Redesigning a minibinder against a HIT domain protein

The surface covered by this 65-residue minibinder was a helix near the C-terminus of the target, a HIT domain-containing protein from Pseudomonadota, together with the loop that follows it. All structures and effects on binding described here were computed, and none was measured.

Target sequence: MHKPFELDRQLLADTLPVGDLPMCRVLLMNDSRYPWLVLVPRRSGLVELDALDRHDRIAVMDDVHCATGALRRACSIDKINLGALGNVVRQLHLHVIGRTHADRAWPAPVWGNGSAIAYPQDAASTRVSTLAGYLAVTRDFRVTEGD

Starting binder: MSERERRLADFFAPRYKRAMRRNPGDEGALRRVIDVLRAIFKDVFGDDDEDFREFLDEFLRLLRQ

Modelled complex:
Amino acid sequence: MHKPFELDRQLLADTLPVGDLPMCRVLLMNDSRYPWLVLVPRRSGLVELDALDRHDRIAVMDDVHCATGALRRACSIDKINLGALGNVVRQLHLHVIGRTHADRAWPAPVWGNGSAIAYPQDAASTRVSTLAGYLAVTRDFRVTEGD
Amino acid sequence: MSERERRLADFFAPRYKRAMRRNPGDEGALRRVIDVLRAIFKDVFGDDDEDFREFLDEFLRLLRQ
Repeated sequence: MHKPFELDRQLLADTLPVGDLPMCRVLLMNDSRYPWLVLVPRRSGLVELDALDRHDRIAVMDDVHCATGALRRACSIDKINLGALGNVVRQLHLHVIGRTHADRAWPAPVWGNGSAIAYPQDAASTRVSTLAGYLAVTRDFRVTEGD
Repeated sequence: MSERERRLADFFAPRYKRAMRRNPGDEGALRRVIDVLRAIFKDVFGDDDEDFREFLDEFLRLLRQ
């Protein structure tokens, strides 16, 4: 008997909650160097994207589309990076990262390039609210249950 | 108001109420939410002060429920 969806402890520790799109929990990576969303499909025990049926895979990509739109509205962005790694945190999560030619890691991926710089509290609150608002106007977007 | 405007108000009203229950001493919280809403509204729906005022009146009404 599988348990309800539960967010990985490490993902929870490293991020700030934004809300829920139809398929994915939306999190803001607590690293102020990049506008960086993490989308976690709400399916218990899910490790790899190919374990989802076609309908759910499409729902994931529709959510990625919405997340990309919210990032472009909220931030100045030259390029979107999209990735699903999972070598440390096994729970399936997709990274949607806004990049600029001036950011710290350009043109390298953001991983392995210095240490995360946590958002100051007011800046974190503002960015979360701004991204949540852009998501809310685009799709059915809900406050994460338990908040 | 349009469907998208209603979704924005309906999302933020309970979010603001929850934030105030958790930190009732945050005297700047409403101003910060309104500033975020103003910026989003003008970007998405256009820069018409009367339209934003009508939206804001509805948001404030939801807060009083």

The binder's first helix laid Leu8, Phe11 and Phe12 along the target from Ser129 to Val143, while Arg7 hydrogen-bonded to the target backbone. Its second helix brought Ile40, Asp43 and Val44 against the target's Tyr134. Below, residues numbered above 65 are the target's, and the rest are the binder's.

The first variant changed arginine 18 to isoleucine and valine 44 to methionine. Arg18 had grazed Val143, and Val44 had rested on Tyr134 and Val137. Computed binding was tighter, and this became the running best. Ile18 lay against Asp147, Met44 kept the valine's contacts and reached Arg73, and Arg4 settled on Val137. Broader packing probably helped, though neither substitution can be credited alone.

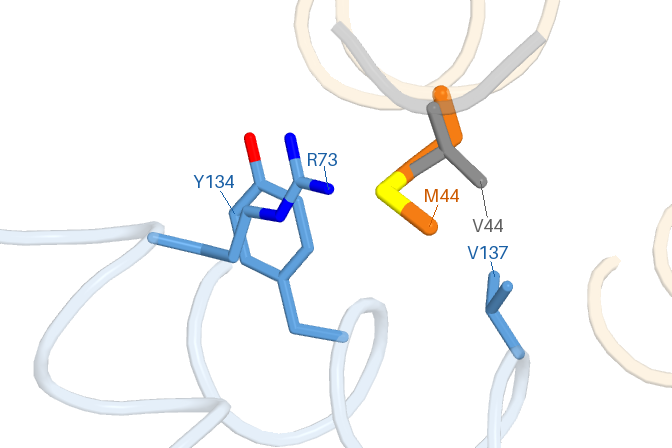
Valine 44 (gray) to methionine (orange), with the target's Arg73, Tyr134 and Val137 in blue. Throughout, dashed lines are the polar contacts of just the one model drawn; the text follows the consensus of the predictions, so the two can differ.

Next came arginine 4 to glutamate, at a position lying against Val137. Bearing this substitution, the binder was predicted to hold the target about as strongly, and Arg4 stayed. Glutamate also touched Val137, suggesting that the contact depended on the side chain's carbons more than its charge.

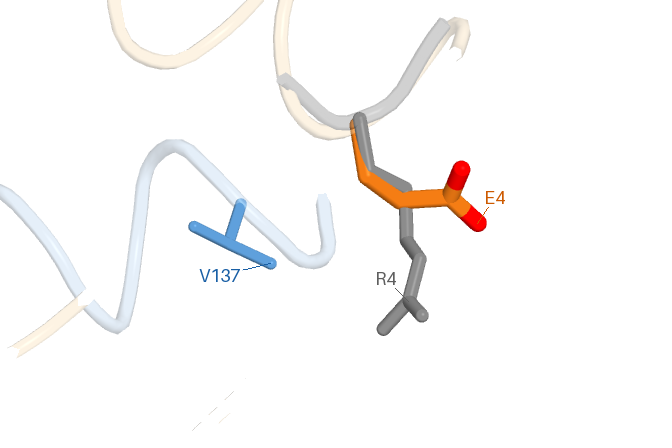
Arginine 4 to glutamate, beside Val137.

Proline 14 to alanine altered a first-helix residue that only brushed Val143. Predicted binding improved, and the substitution was carried forward. Alanine made no closer contact, but Arg15 now packed against and hydrogen-bonded to Ser129, and Ile18 met Val143. Proline cannot donate a backbone hydrogen bond, so removing it plausibly let the helix seat its neighbours better.

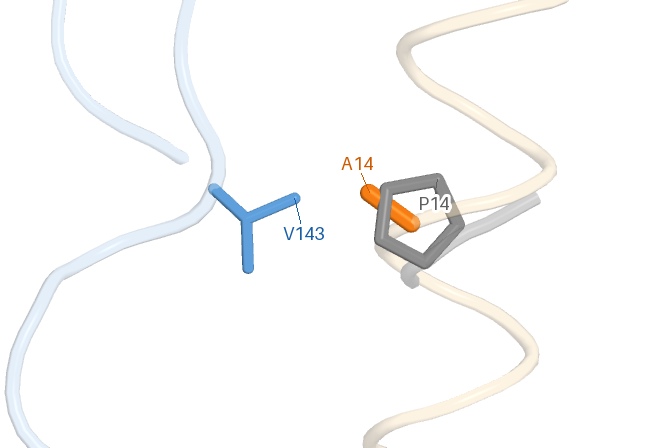
Proline 14 to alanine, near Val143.

Arginine 32 to asparagine shortened a second-helix side chain that skimmed Ser125. Computed binding was essentially unaltered, and the running best stood. Asn32 found no stable partner and Arg15 stopped packing against Ser129, but neither contact seemed to matter much.

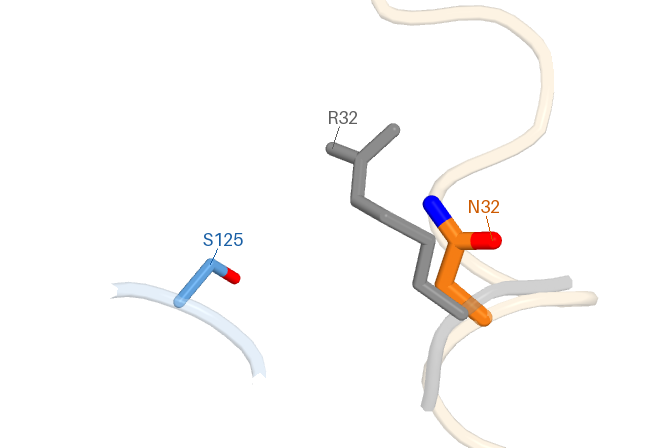
Arginine 32 to asparagine, near Ser125.

Phenylalanine 45 to leucine replaced a ring resting on Val137. The modelled binder held on with much the same strength, and Phe45 was retained. Leucine hardly reached Val137, but Leu8 and Met44 also covered that residue, which may have made the ring dispensable.

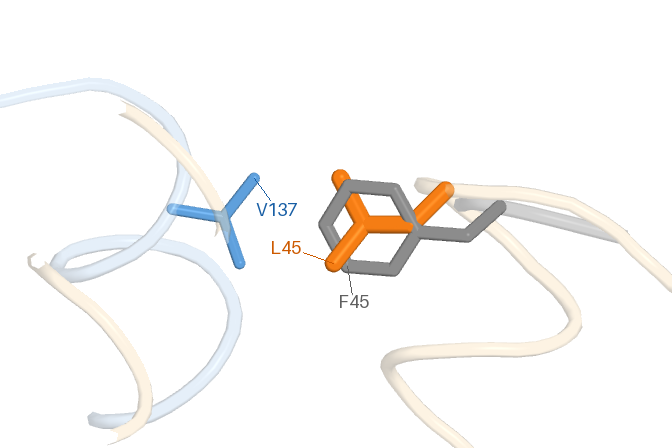
Phenylalanine 45 to leucine, beside Val137.

Isoleucine 40 to valine was paired with methionine 44 to leucine. Ile40 had sat over Thr130, Gly133 and Tyr134, and Met44 against Arg73, Tyr134 and Val137. Binding was expected to persist unchanged, and neither was adopted. Val40 kept the same partners, while Leu44 lost Arg73. This patch apparently accepted somewhat shorter aliphatic side chains.

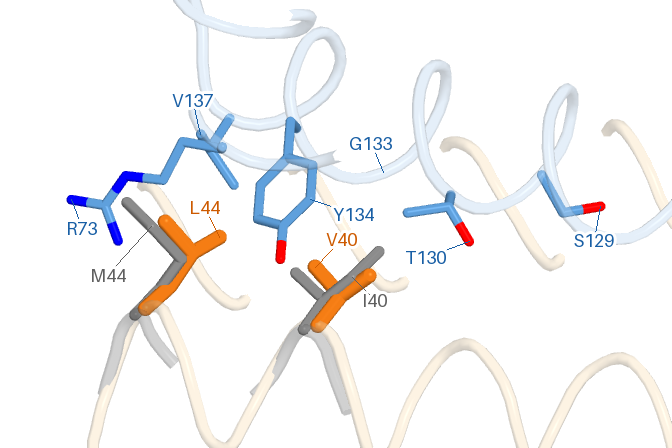
Isoleucine 40 to valine and methionine 44 to leucine, with Arg73, Thr130, Gly133, Tyr134 and Val137.

Arginine 32 to glutamate reversed the charge at the position skimming Ser125. The calculation gave similar binding, so arginine remained. Glu32 came near the like-charged Asp122 without an evident penalty, perhaps because this edge of the interface was open to solvent.

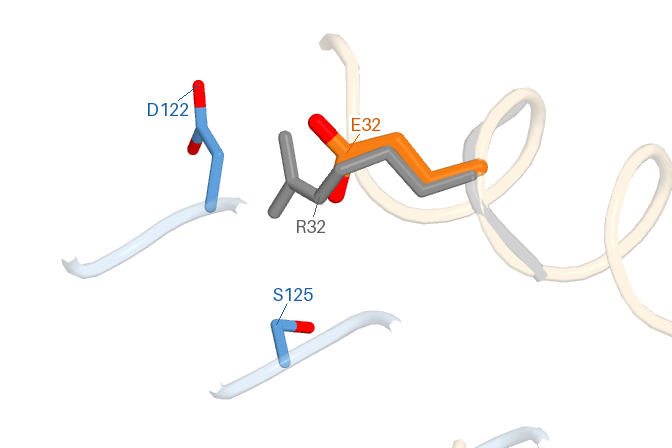
Arginine 32 to glutamate, with Asp122 and Ser125.

Leucine 8 to glutamate put a charge where the leucine had covered Gly133 and Val137. This binder was predicted to bind far less strongly and was dropped. It could no longer be placed reliably on the target. The likely cause was the cost of burying a carboxylate against a nonpolar patch with no countercharge.

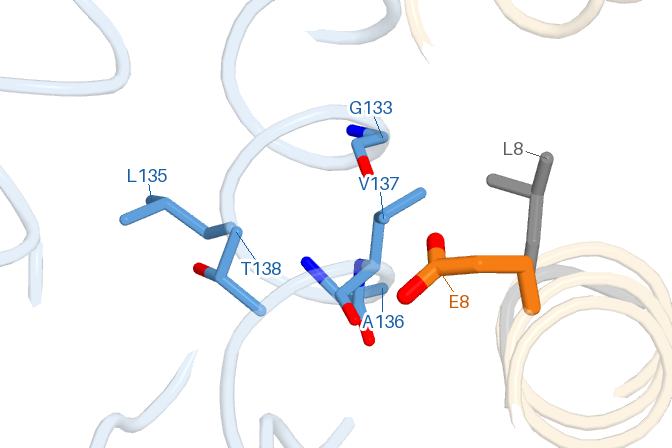
Leucine 8 to glutamate, overlaid on the earlier design's pose, with Gly133, Ala136 and Val137.

Isoleucine 40 to tyrosine introduced a ring at the contact with Thr130, Gly133 and Tyr134. Predicted binding deteriorated sharply, and Ile40 stayed. Here too, no dependable binding arrangement emerged. Glycine's lack of a side chain lets helices approach closely, and a space that accommodated isoleucine or valine probably had no room for tyrosine.

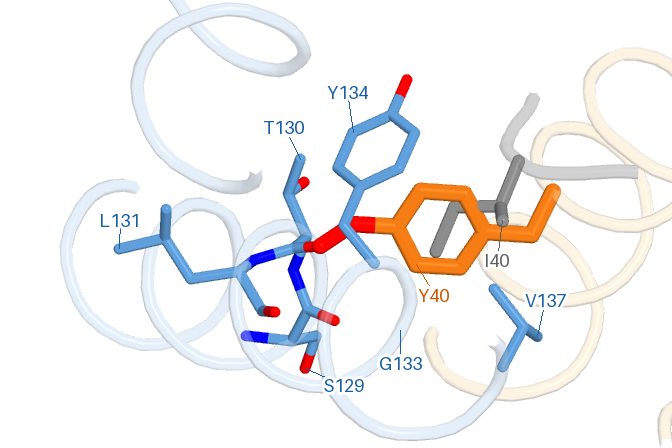
Isoleucine 40 to tyrosine, with Thr130, Gly133 and Tyr134.

Isoleucine 18 to valine trimmed a side chain lying on Val143. Computed binding hardly moved, and isoleucine was kept. Val18 only grazed Val143 and Glu145, and Arg22 stopped packing against Asp147, so snug contact with the target's tail seemed optional.

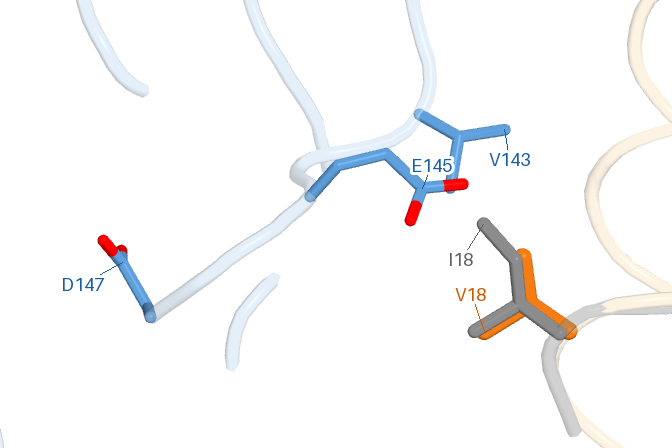
Isoleucine 18 to valine, with Val143, Glu145 and Asp147.

Phenylalanine 11 to threonine removed a ring that touched Ala132, Ala136, Phe141, Arg142 and Val143. The binder's predicted strength was about the same, leaving the running best in place. Threonine kept all those partners except Arg142, and Ala14 and Arg15 closed onto Val143 as Ile18 left it. That repacking may have offset the lost bulk.

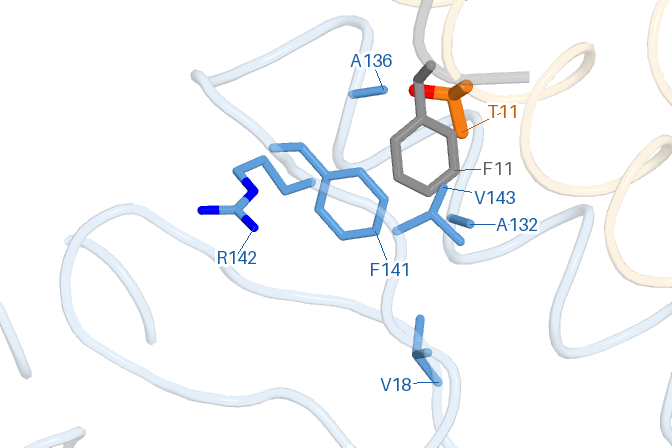
Phenylalanine 11 to threonine, with Ala132, Ala136, Phe141, Arg142 and Val143.

Phenylalanine 11 to leucine put a branched aliphatic side chain into the same site. Modelled binding improved, and this became the running best. Leu11 kept the ring's partners except Val143, and Arg15 gained contact with Ala132. Leucine may have fitted this hollow more comfortably than phenylalanine while filling it better than threonine.

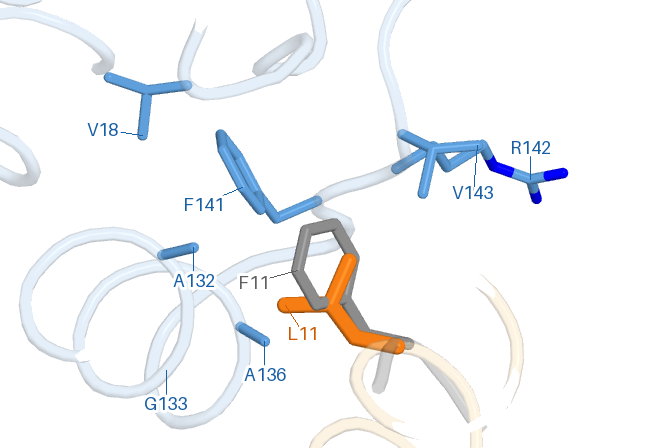
Phenylalanine 11 to leucine, with Ala132, Ala136, Phe141, Arg142 and Val143.

Asparagine 23 to glutamate changed a binder loop residue with no lasting target contact. Computed binding was unaltered, and the variant was set aside. Glu23 also stayed clear of the target, presumably leaving its charge in solvent.

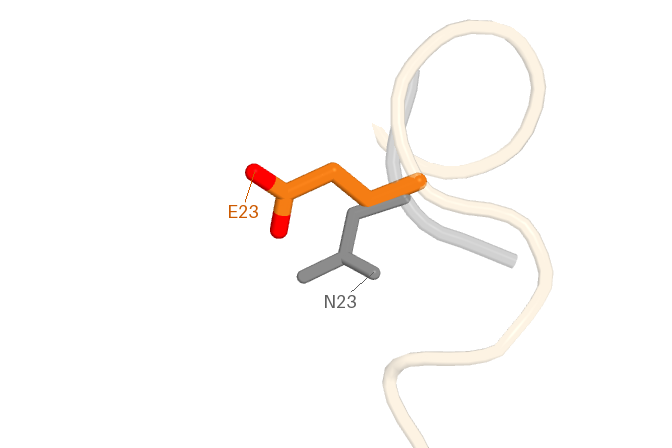
Asparagine 23 to glutamate, with no target residue close enough to draw.

Aspartate 35 to glycine removed a second-helix side chain that likewise had no steady partner on the target. The binder was expected to bind about as well, and Asp35 stayed. Gly35 made no contact, although Ala14 moved against Val143. Glycine tends to loosen helices, but no such cost was apparent.

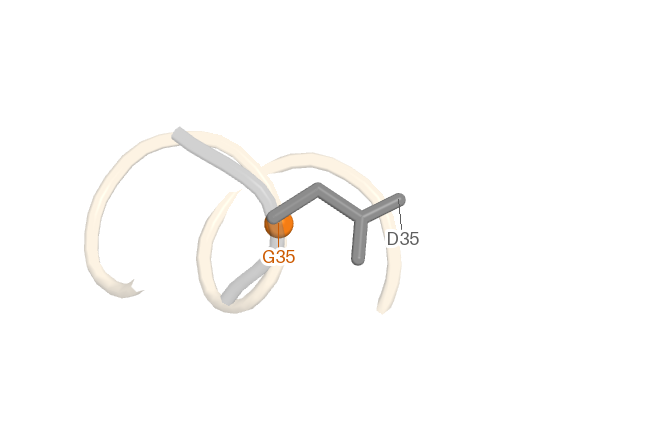
Aspartate 35 to glycine, with no target residue close enough to draw.

Valine 36 to isoleucine enlarged a residue resting on Ser129. Predicted binding held steady, and valine was retained. Ile36 touched the same serine and found no new partner, so the extra carbon apparently added little.

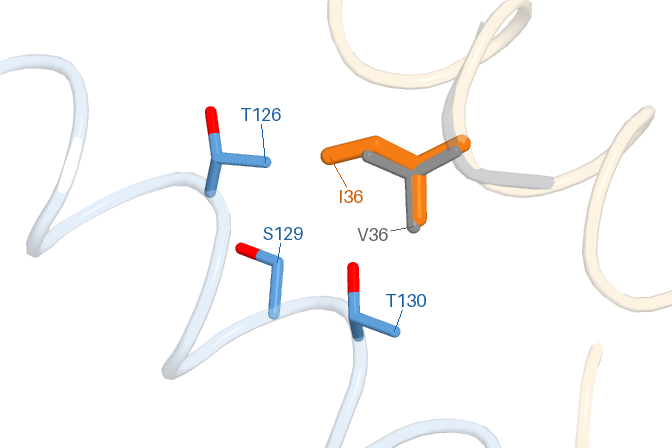
Valine 36 to isoleucine, with Thr126, Ser129 and Thr130.

Arginine 15 to tryptophan replaced the side chain that hydrogen-bonded to Ser129 and lay against it and Ala132. Computed binding was much weaker, and the variant was discarded. Trp15 spread over Val128, Ser129 and Val143 but made no hydrogen bond, while Arg7 lost its hold on Arg139 and Leu11 left Arg142. The bulky ring probably shifted the first helix, at a cost its new packing could not repay.

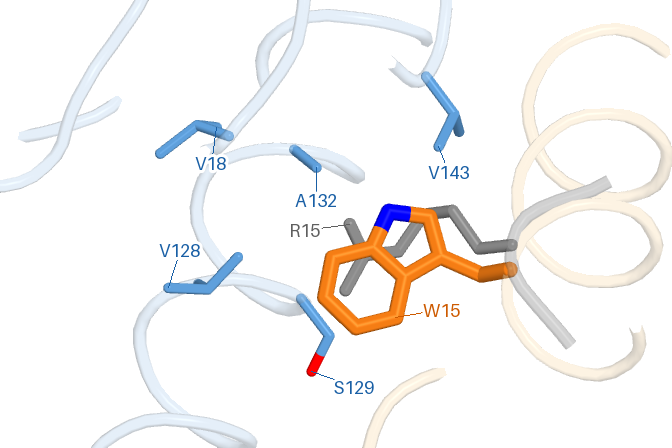
Arginine 15 to tryptophan, with Val128, Ser129, Ala132 and Val143.

Phenylalanine 12 to isoleucine came together with arginine 22 to lysine. Phe12 had covered Ser129 and Gly133, and Arg22 had formed a salt bridge with Asp147. Predicted strength was little changed, and neither was kept. Ile12 touched only Ser129 and Lys22 lost the bridge, while Arg15 shifted onto Val128 and Val143 and Ile18 onto Glu145. These new contacts may have compensated.

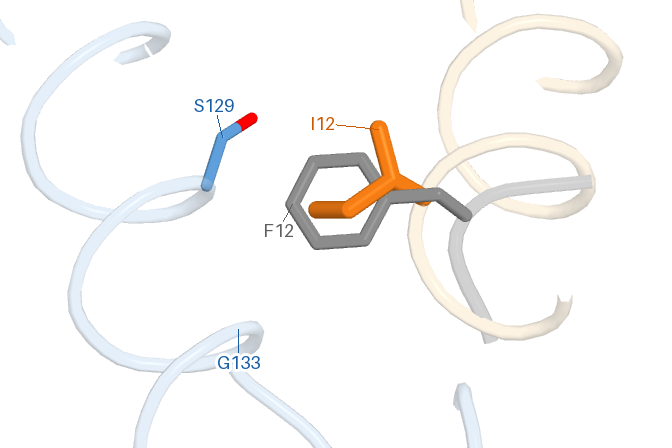
Phenylalanine 12 to isoleucine, with Ser129 and Gly133.

Aspartate 43 to glutamate lengthened a side chain that formed a salt bridge with Arg73 and both touched and hydrogen-bonded to Tyr134. Modelled binding deteriorated, so Asp43 stayed. Glu43 preserved the bridge and the packing but lost the hydrogen bond, and Arg15 no longer packed against Ser129. The extra methylene probably carried the carboxylate out of position for the tyrosine.

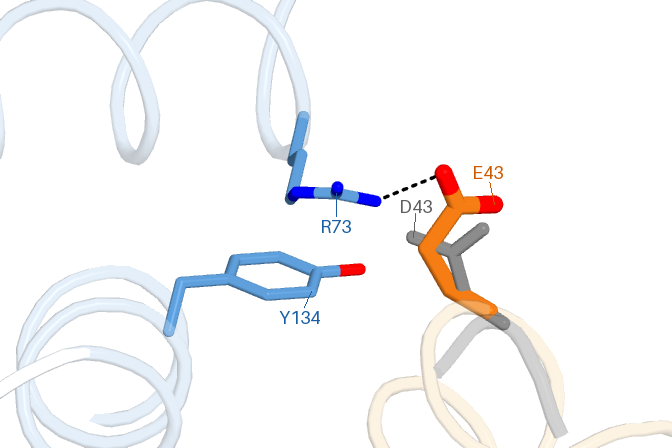
Aspartate 43 to glutamate, with Arg73 and Tyr134.

The best design overall was therefore the Leu11 variant, which also carried Ala14, Ile18 and Met44. It was predicted to bind far better than the starting design, with a confidently modelled interface.

Final binder: MSERERRLADLFAARYKIAMRRNPGDEGALRRVIDVLRAIFKDMFGDDDEDFREFLDEFLRLLRQ

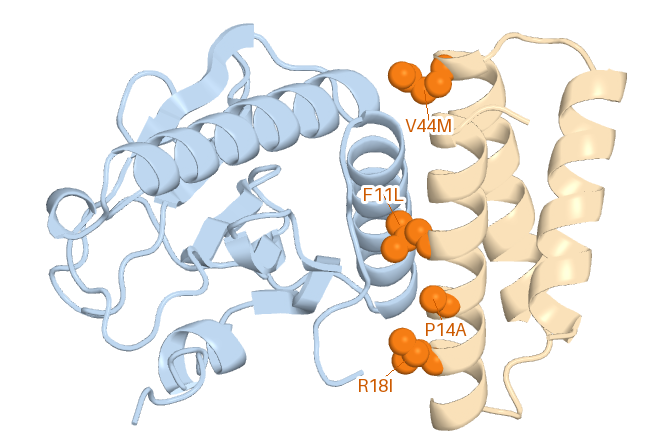
The final complex, with the target pale blue, the binder pale orange and the side chains that differ from the start as orange spheres.

For this target, the predictions favor close, aliphatic packing around Gly133 and Val137: leucine at binder position 8, isoleucine or valine at 40, and methionine or leucine at 44. At 11, facing Ala132, Ala136 and Phe141, they prefer leucine to either phenylalanine or threonine, and at 14 they prefer alanine to proline.

Around that core they favor well-placed polar groups, with aspartate at 43 engaging both Arg73 and Tyr134, and arginine at 15 reaching Ser129. Arg7 bonded to the target backbone but was never varied. Positions 4, 23, 32, 35, 36 and 45 tolerated the substitutions tried. What the predictions warn against is a buried charge at 8, a large aromatic ring at 15 or 40, and a longer acid at 43.